The target is Sigma-24 from Marinilabiliaceae, possibly a single domain of it. The binding site is mostly helical, with hydrophobic and aromatic residues such as L131, Y132, Y150 and Y185 lying among charged ones. The binder is a 67-residue minibinder.

Target sequence: MKTLDQSKKSDEELMLAYYAGDNNSVELLYNRYYLKVFNKCLSFVKNADDAFDLTQDIFMKAFTKKNAFKGHSKFSTWLYAISFNHCVTMQKKQLKSKTEPFELMTFYYADDNDLFTLEEQKEREEQELKLYKALDEIPEQDKKLLELKYHNNYSVQDIQTELKISKSAIKMRLMRARQKVGKYYYSAI

Starting binder: MRYSREFTEKLLHFIIIENAGPEERARIVFRFSRRFPGDDEDQEDLEDIEAAADPESPEIYADLRAR

Folding the sequences together gives this model.
């Protein structure tokens, strides 16, 4: 069996070790992701000193908040979410550095990271209606497959067991079914 | 409603992600990860979408040129 690189552990294994009391494992995760997080922050602020400060804040949020990473997603996906949320919040504070307008402070005050204004809620409802129209345009067997996967929460393995189709064929048909829905969704006027 | 809100939200996120440019895709992947955490199959699908959108993977697509 080939040995892993010098770190020898997956991101998820390191986070499990950290929660089990191994404080050294977070240093490895910091080293793996420092440049990625820093470059993301730099894209928001265009200043290296500010990007460094944001990066430090992000890693503190990621590693000091208990029960934050539950292991249900890739660590990288979770860390990216924290990074984006923090950078957006700080960018809004920089934009409103002095006195804030008295009206419409909901989007500025996004401490729970909610981006849904009243206008965005209306857009979501319109998007949902377009999605329903697009679903009615695709072949029934493609629609059923999307329903099994996303409405009934079947795994690819569950679908394989029920329909007796290989996993690769199911993933390909799901991808093509989503592409067909997307074609109609974006062509609707 | 014939479909659950979770169904339409998840499917819509994937459709938008598949058709977005890189900057918009990053924002929508972020929202998806907050809304639907912890599903390894979803993460695999997001990674497949990212790989398919990357023109710098020509070796993977070399066999597809014969279509």
């Amino acid at each position: 069996m080939k040995t892993l690189d010098q770190s020898k552990k997956s991101d998820e294994e390191l986070m499990l070790a950290y929660y089990a009391g191994d404080n050294n494992s977070v240093e490895l995760l910091y080293n793996r992701y420092y440049l990625k997080v820093f470059n993301k922050c730099l894209s928001f602020v265009k200043n290296a000193d500010d990007a460094f400060d944001l990066t430090q804040d992000i890693f503190m949020k990621a590693f000091t908040k208990k029960n934050a990473f539950k292991g249900h997603s890739k660590f990288s996906t979770w860390l990216y979410a924290i990074s984006f949320n923090h950078c957006v919040t700080m960018q809004k504070k920089q934009l409103k550095s002095k006195t804030e307008p008295f009206e419409l402070m909901t989007f500025y005050y996004a401490d729970d990271n909610d981006l849904f204004t009243l206008e965005e809620q209306k857009e979501r409802e319109e998007q949902e209606l377009k999605l329903y129209k697009a679903l009615d345009e695709i072949p029934e067997q493609d629609k059923k497959l999307l329903e099994l996967k996303y409405h009934n929460n079947y795994s690819v393995q569950d679908i394989q067991t029920e329909l007796k189709i290989s996993k690769s064929a199911i993933k390909m048909r799901l991808m093509r079914a989503r592409q067909k829905v997307g074609k109609y969704y974006y062509s609707a006027i | 409603m014939r479909y659950s809100r979770e169904f339409t939200e998840k499917l819509l996120h994937f459709i938008i992600i598949e058709n977005a440019g890189p900057e918009e895709r990053a924002r929508i992947v972020f929202r998806f990860s907050r809304r639907f955490p912890g599903d390894d199959e979803d993460q695999e699908d997001l990674e497949d979408i990212e790989a398919a959108a990357d023109p710098e993977s020509p070796e993977i697509y070399a066999d597809l040129r014969a279509r």

Nothing here is measured in a lab: the structures are predicted, and every outcome is computed from them. Each design adds binder mutations to the best design so far and is compared with it.

Q: With Y3->F, I16->L and R34->K, how would the binder fare against the starting design?

A: Likely worse. In the binder's opening loop, F3 still packs against target Y132 and L135, but it lacks the hydroxyl for Y3's hydrogen bond to target E147. That loss is a plausible cause, though not an isolated one. Positions 16 and 34 only graze the target before and after. The starting design stays.

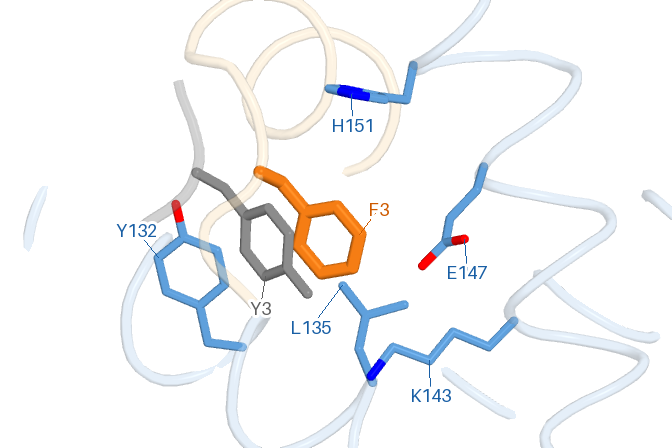
Y3->F beside target Y132, L135 and E147, with the old side chain gray, the new one orange and target residues blue. Throughout, dashed lines are the polar contacts of just the one model drawn; the text follows the consensus of the predictions, so the two can differ.

Q: Do I16->M and D39->Q reduce the binder's affinity?

A: No, predicted affinity seems steady. Position 16, in helix 1, only brushes target Y186 with either side chain, and loop position 39 makes no lasting contact. Both seem peripheral, although the pose shifts. Neither mutation is kept.

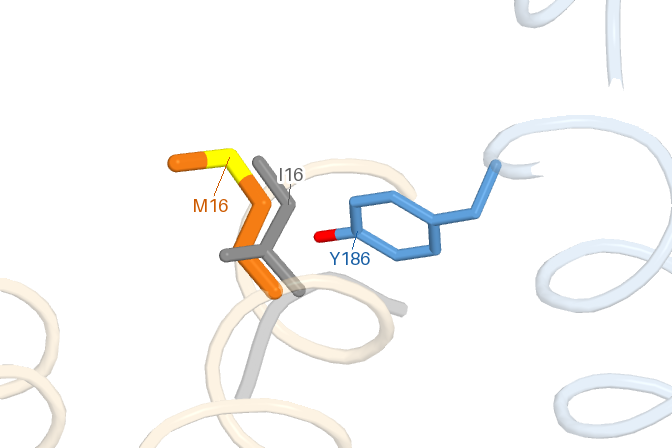
I16->M near target Y186.

Q: What is the expected outcome of T8->R, E18->T and D39->N?

A: Binding is likely much impaired, and the model cannot place the binder reliably. In helix 1, T8 had rested against target E128, and E18 had formed a salt bridge with target R178. Losing that charge pair or crowding position 8 with a long arginine could be responsible. Position 39 had no stable contact. All three are dropped.

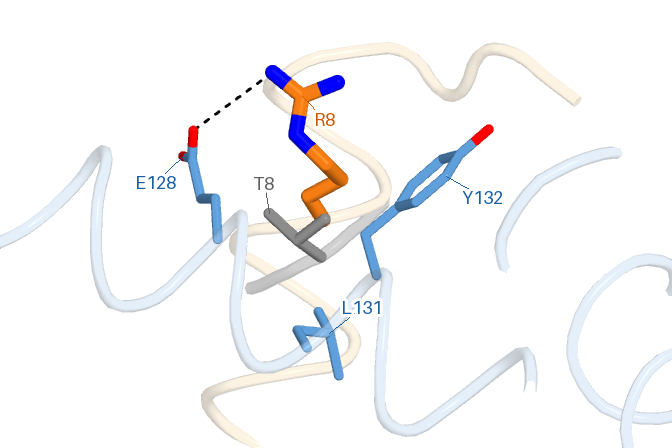
T8->R with target E128, L131 and Y132.

Q: Were the binder to carry L11->I, R27->E and R67->Q, how would it fare?

A: Likely better. In a shifted pose, I11 in helix 1 keeps target L131 and Y150 but gives up L11's other contacts, while binder L12 reaches L131. E27 in helix 2 gains a salt bridge with target K40, and Q67 removes a positive charge close to target R176. Better charge matching may help, but the mutations are not tested separately. All three carry forward.

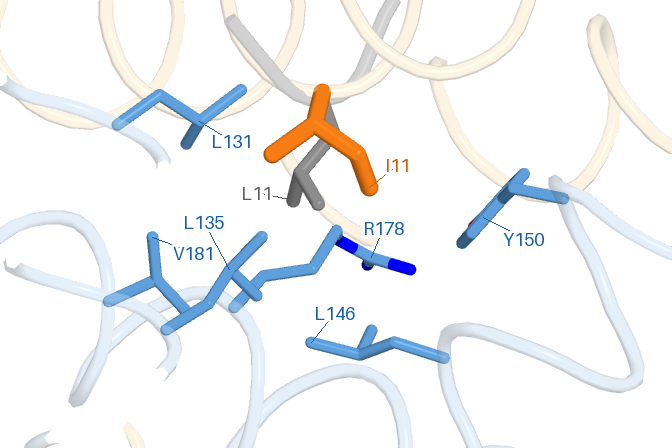
L11->I among target L131, L135, L146 and Y150.

Q: Do R31->F and E41->K weaken binding?

A: Yes, predicted affinity falls sharply. E41 in helix 3 had paired with target K149 and hydrogen-bonded to the backbone of target V156. K41 finds the backbone of target N153 instead, but cannot keep the salt bridge. Since position 31 has no steady contact either way, the charge reversal is the likelier cause. Both are discarded.

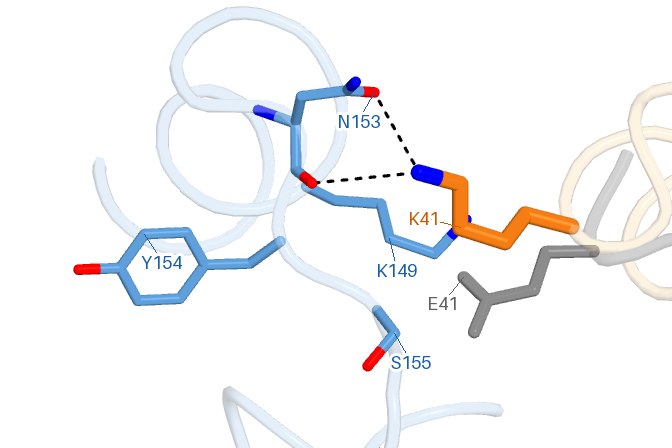
E41->K beside target K149, N153 and S155.

Q: What outcome is expected from I16->R and I49->Q?

A: Binding is likely far poorer, with no dependable pose. Binder I16 had only skimmed target Y186, and I49, in helix 3, target R178. These light contacts do not explain the drop. Replacing two hydrophobic side chains with polar ones might unsettle the binder's own fold. Neither is retained.

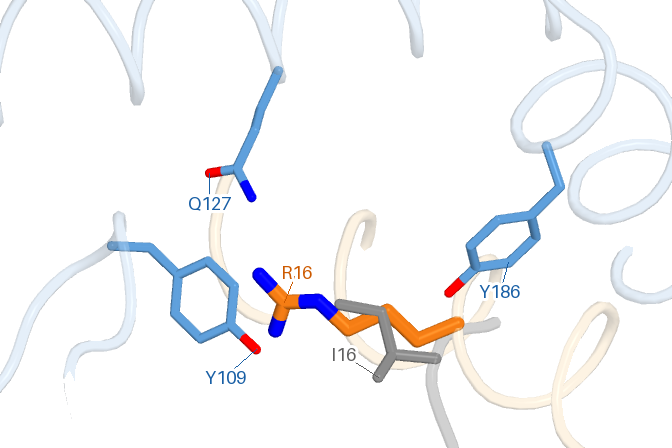
I16->R near target Y109, Q127 and Y186.

Q: How would a binder with Y3->P, I60->L and L64->Q fare?

A: Likely worse. Y3 had lain against target Y132, L135, E147 and H151, with a hydrogen bond to E147, whereas the small proline reaches only Y132. In helix 4, polar Q64 loses L64's packing against target M172 and M175, and position 60 stays out of contact. Either loss could matter. The best design so far stands.

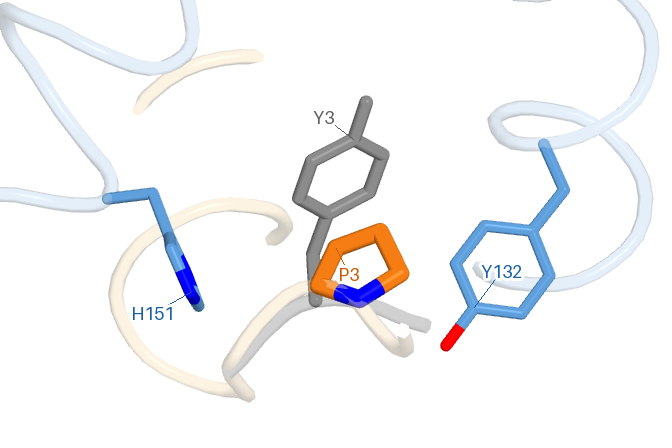
Y3->P with target Y132 and H151.

Q: Do M1->I and F30->M lower affinity?

A: No, it is predicted to hold about level. At the binder's tip, I1 sits more firmly on target Y132 than M1 did. In helix 2, M30 touches target A81 and N85 just as F30 did. These hydrophobic swaps appear tolerated, but are not adopted.

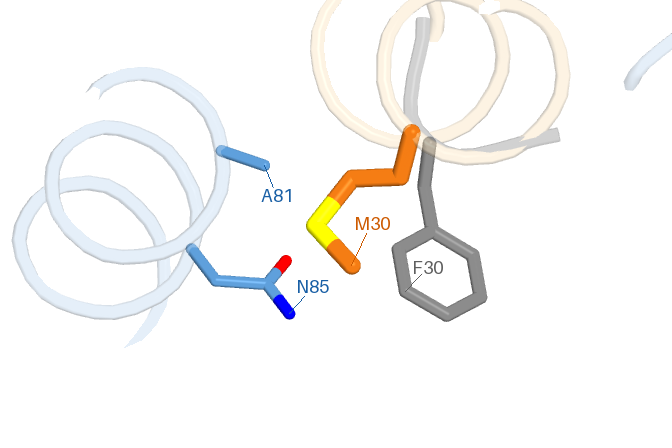
F30->M beside target A81 and N85.

Q: What is the expected effect of E24->M, E41->F and D48->S?

A: Binding is likely much impaired. In helix 3, F41 loses all of E41's steady contacts, and S48 trades a salt bridge with target K171 for a hydrogen bond to target R178. The pose moves, and M24 in helix 2 meets target D49 and F52. That new packing apparently cannot offset the loss of two acids facing lysines. None is kept.

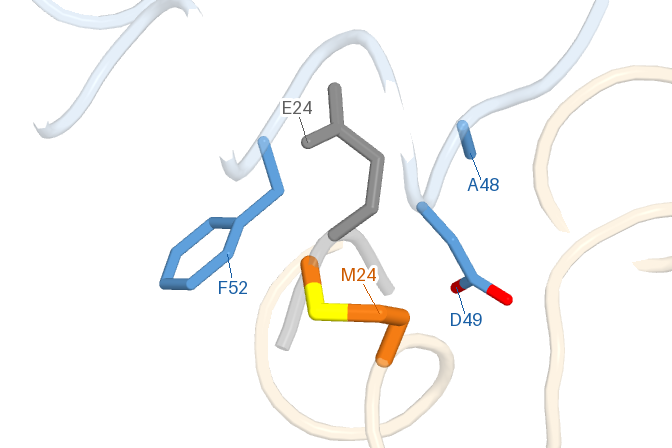
E24->M with target A48, D49 and F52.

Q: Were the binder to carry I15->L and D63->R, how would it compare?

A: Likely better. L15 in helix 1 keeps I15's packing against target V181, G182 and Y185, and its backbone gains a hydrogen bond to target Y186. R63 in helix 4 loses a faint contact with target R176. As the pose adjusts, binder D42 engages target K149 and Y150, while binder E44 and D45 each lose a salt bridge. Leucine's shape may seat the helix better, though its share is uncertain. Both carry forward.

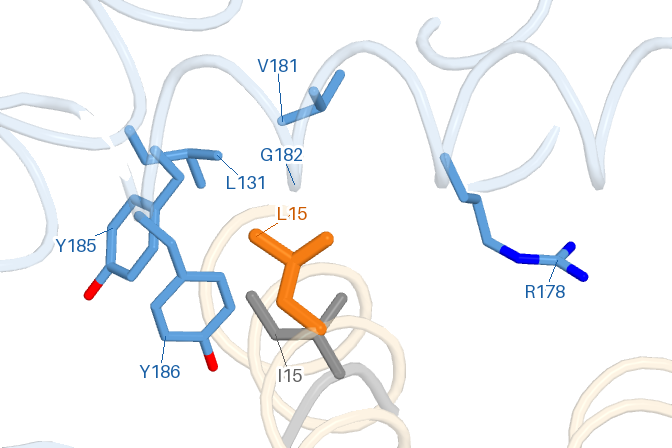
I15->L against target V181, G182, Y185 and Y186.

Q: Do E9->R and D42->Q reduce affinity?

A: Yes, the predicted decrease is large, and no trustworthy pose emerges. Binder E9 had formed a salt bridge with target R124, and D42 with target K149. Arginine would repel the first partner and glutamine offers no charge to the second, so either could contribute. Both are set aside.

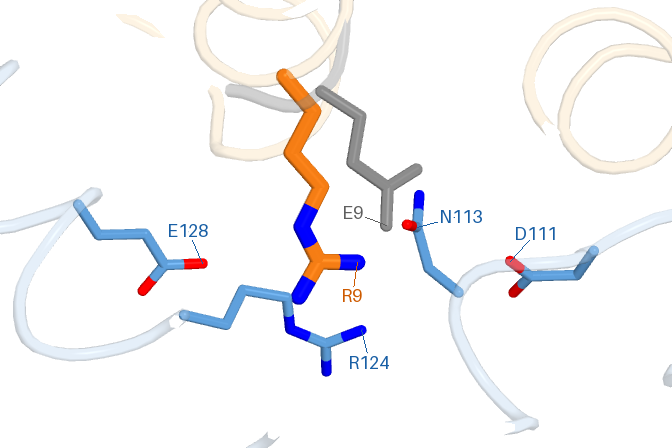
E9->R near target R124 and E128.

Q: What binding outcome is expected with Y3->N and F14->D?

A: It is likely far weaker, and the model finds no convincing placement. Binder Y3 had spanned target Y132, L135, E147 and H151, and F14 in helix 1 had packed against target Y150 and R178. Small polar side chains probably cannot replace these broad aromatic surfaces, even with an arginine nearby for the aspartate. Neither is kept.

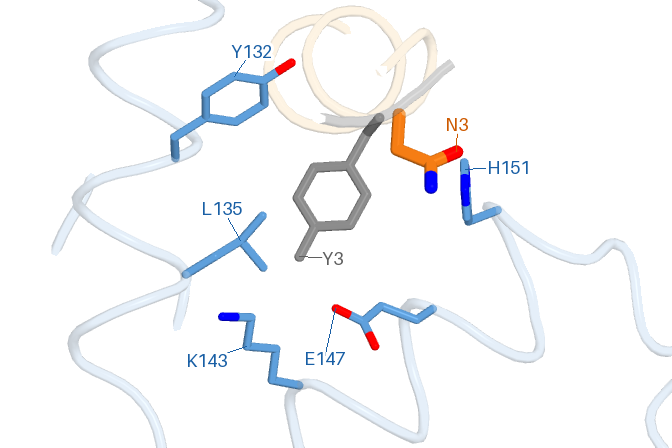
Y3->N among target Y132, L135, E147 and H151.

Q: How would the binder fare with Y3->E, K10->S and L12->A?

A: Likely much worse, again without a reliable pose. Glutamate replaces the ring at position 3 and would bring a like charge toward target E147. In helix 1, the shorter serine and alanine probably forfeit K10's packing on target Y150 and L12's on target Y185. The losses cannot be separated, and all three are dropped.

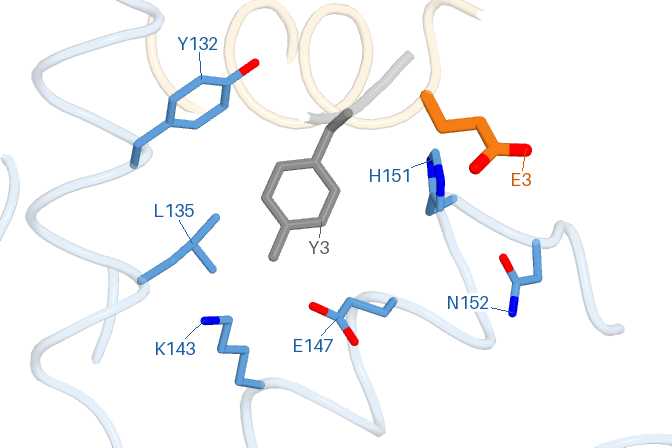
Y3->E among target Y132, K143, E147 and H151.

Q: Do T8->D and E9->D weaken binding?

A: No, predicted affinity rises. T8 had touched target E128 and L131. In a shifted pose, D8 keeps L131 and adds packing and a hydrogen bond with target Y132, despite lying near the like charge of E128. D9 preserves the salt bridge to target R124. The new hydrogen bond may explain the gain, though the two mutations arrive together. Both carry forward.

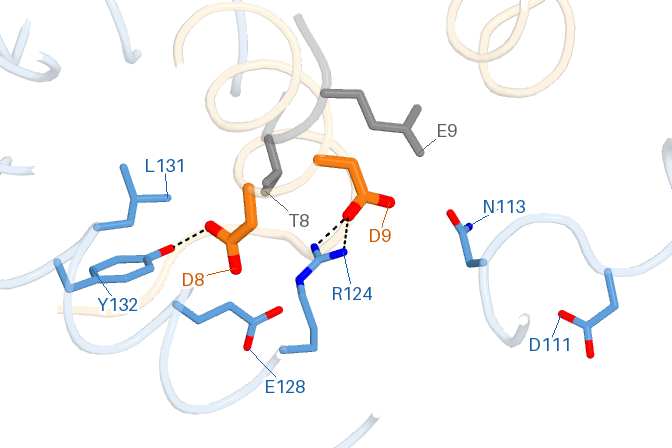
T8->D and E9->D with target R124, E128, L131 and Y132.

Q: What is the expected outcome of M1->P, A20->E and F30->Y?

A: Binding is likely strongly impaired. P1 loses M1's light touch on target Y132, while positions 20 and 30 have no steady contact before or after. The pose shifts and binder Y3 loses its backbone hydrogen bond to Y132, but the contacts hardly account for so large a fall. None is adopted.

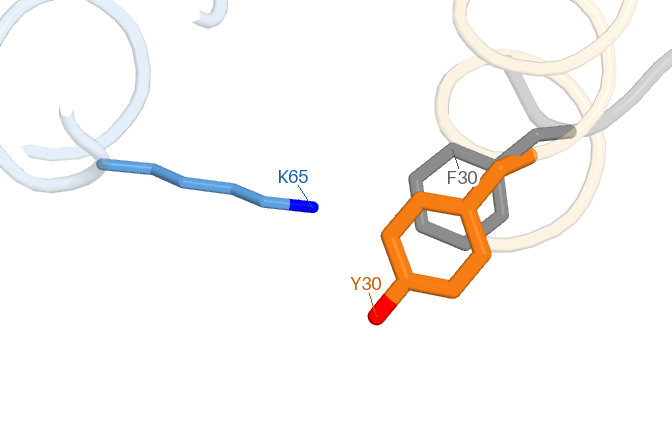
F30->Y with target K65.

Q: Were the binder to carry R2->P, E24->A and D48->E, how would it fare?

A: Likely far worse. R2 had packed against target Y132, which P2 merely grazes, and binder Y3 again loses its backbone hydrogen bond there. A24 and E48 gain only glancing contacts, near target F52 and K171 respectively. Proline may distort the opening loop, but this remains an inference. All three are discarded.

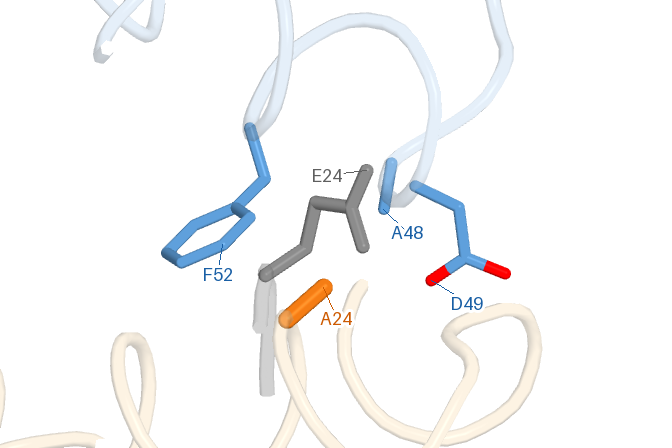
E24->A near target A48, D49 and F52.

The best design overall carries T8->D, E9->D, L11->I, I15->L, R27->E, D63->R and R67->Q. It is predicted to bind far better than the start, with a confidently modelled interface.

Final binder: MRYSREFDDKILHFLIIENAGPEERAEIVFRFSRRFPGDDEDQEDLEDIEAAADPESPEIYARLRAQ

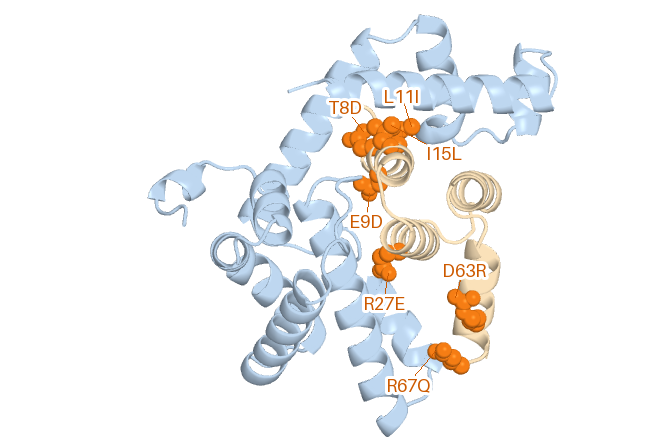
The whole final complex, with the target pale blue, the binder pale orange and side chains that differ from the start as orange spheres.

The predictions favor a binder whose first helix lays hydrophobic side chains along the site: F7 against target L135, L146, Y150 and H151, I11 against L131 and Y150, F14 against Y150 and R178, and L12 and L15 against Y185. They also favor tyrosine at binder position 3, beside target Y132, E147 and H151. Every design replacing it fares worse, though always with other mutations present.

Around this core, the models prefer acids: binder D8 hydrogen-bonding to target Y132, D9 facing R124, E41 and D42 facing K149, and D45 facing K171. They disfavor designs that reverse or remove the charges at 9, 41 or 42, shrink the packing side chains of helix 1, or put proline in the opening loop. Positions with little target contact are not automatically free to change, since some of the large predicted losses come from mutating them.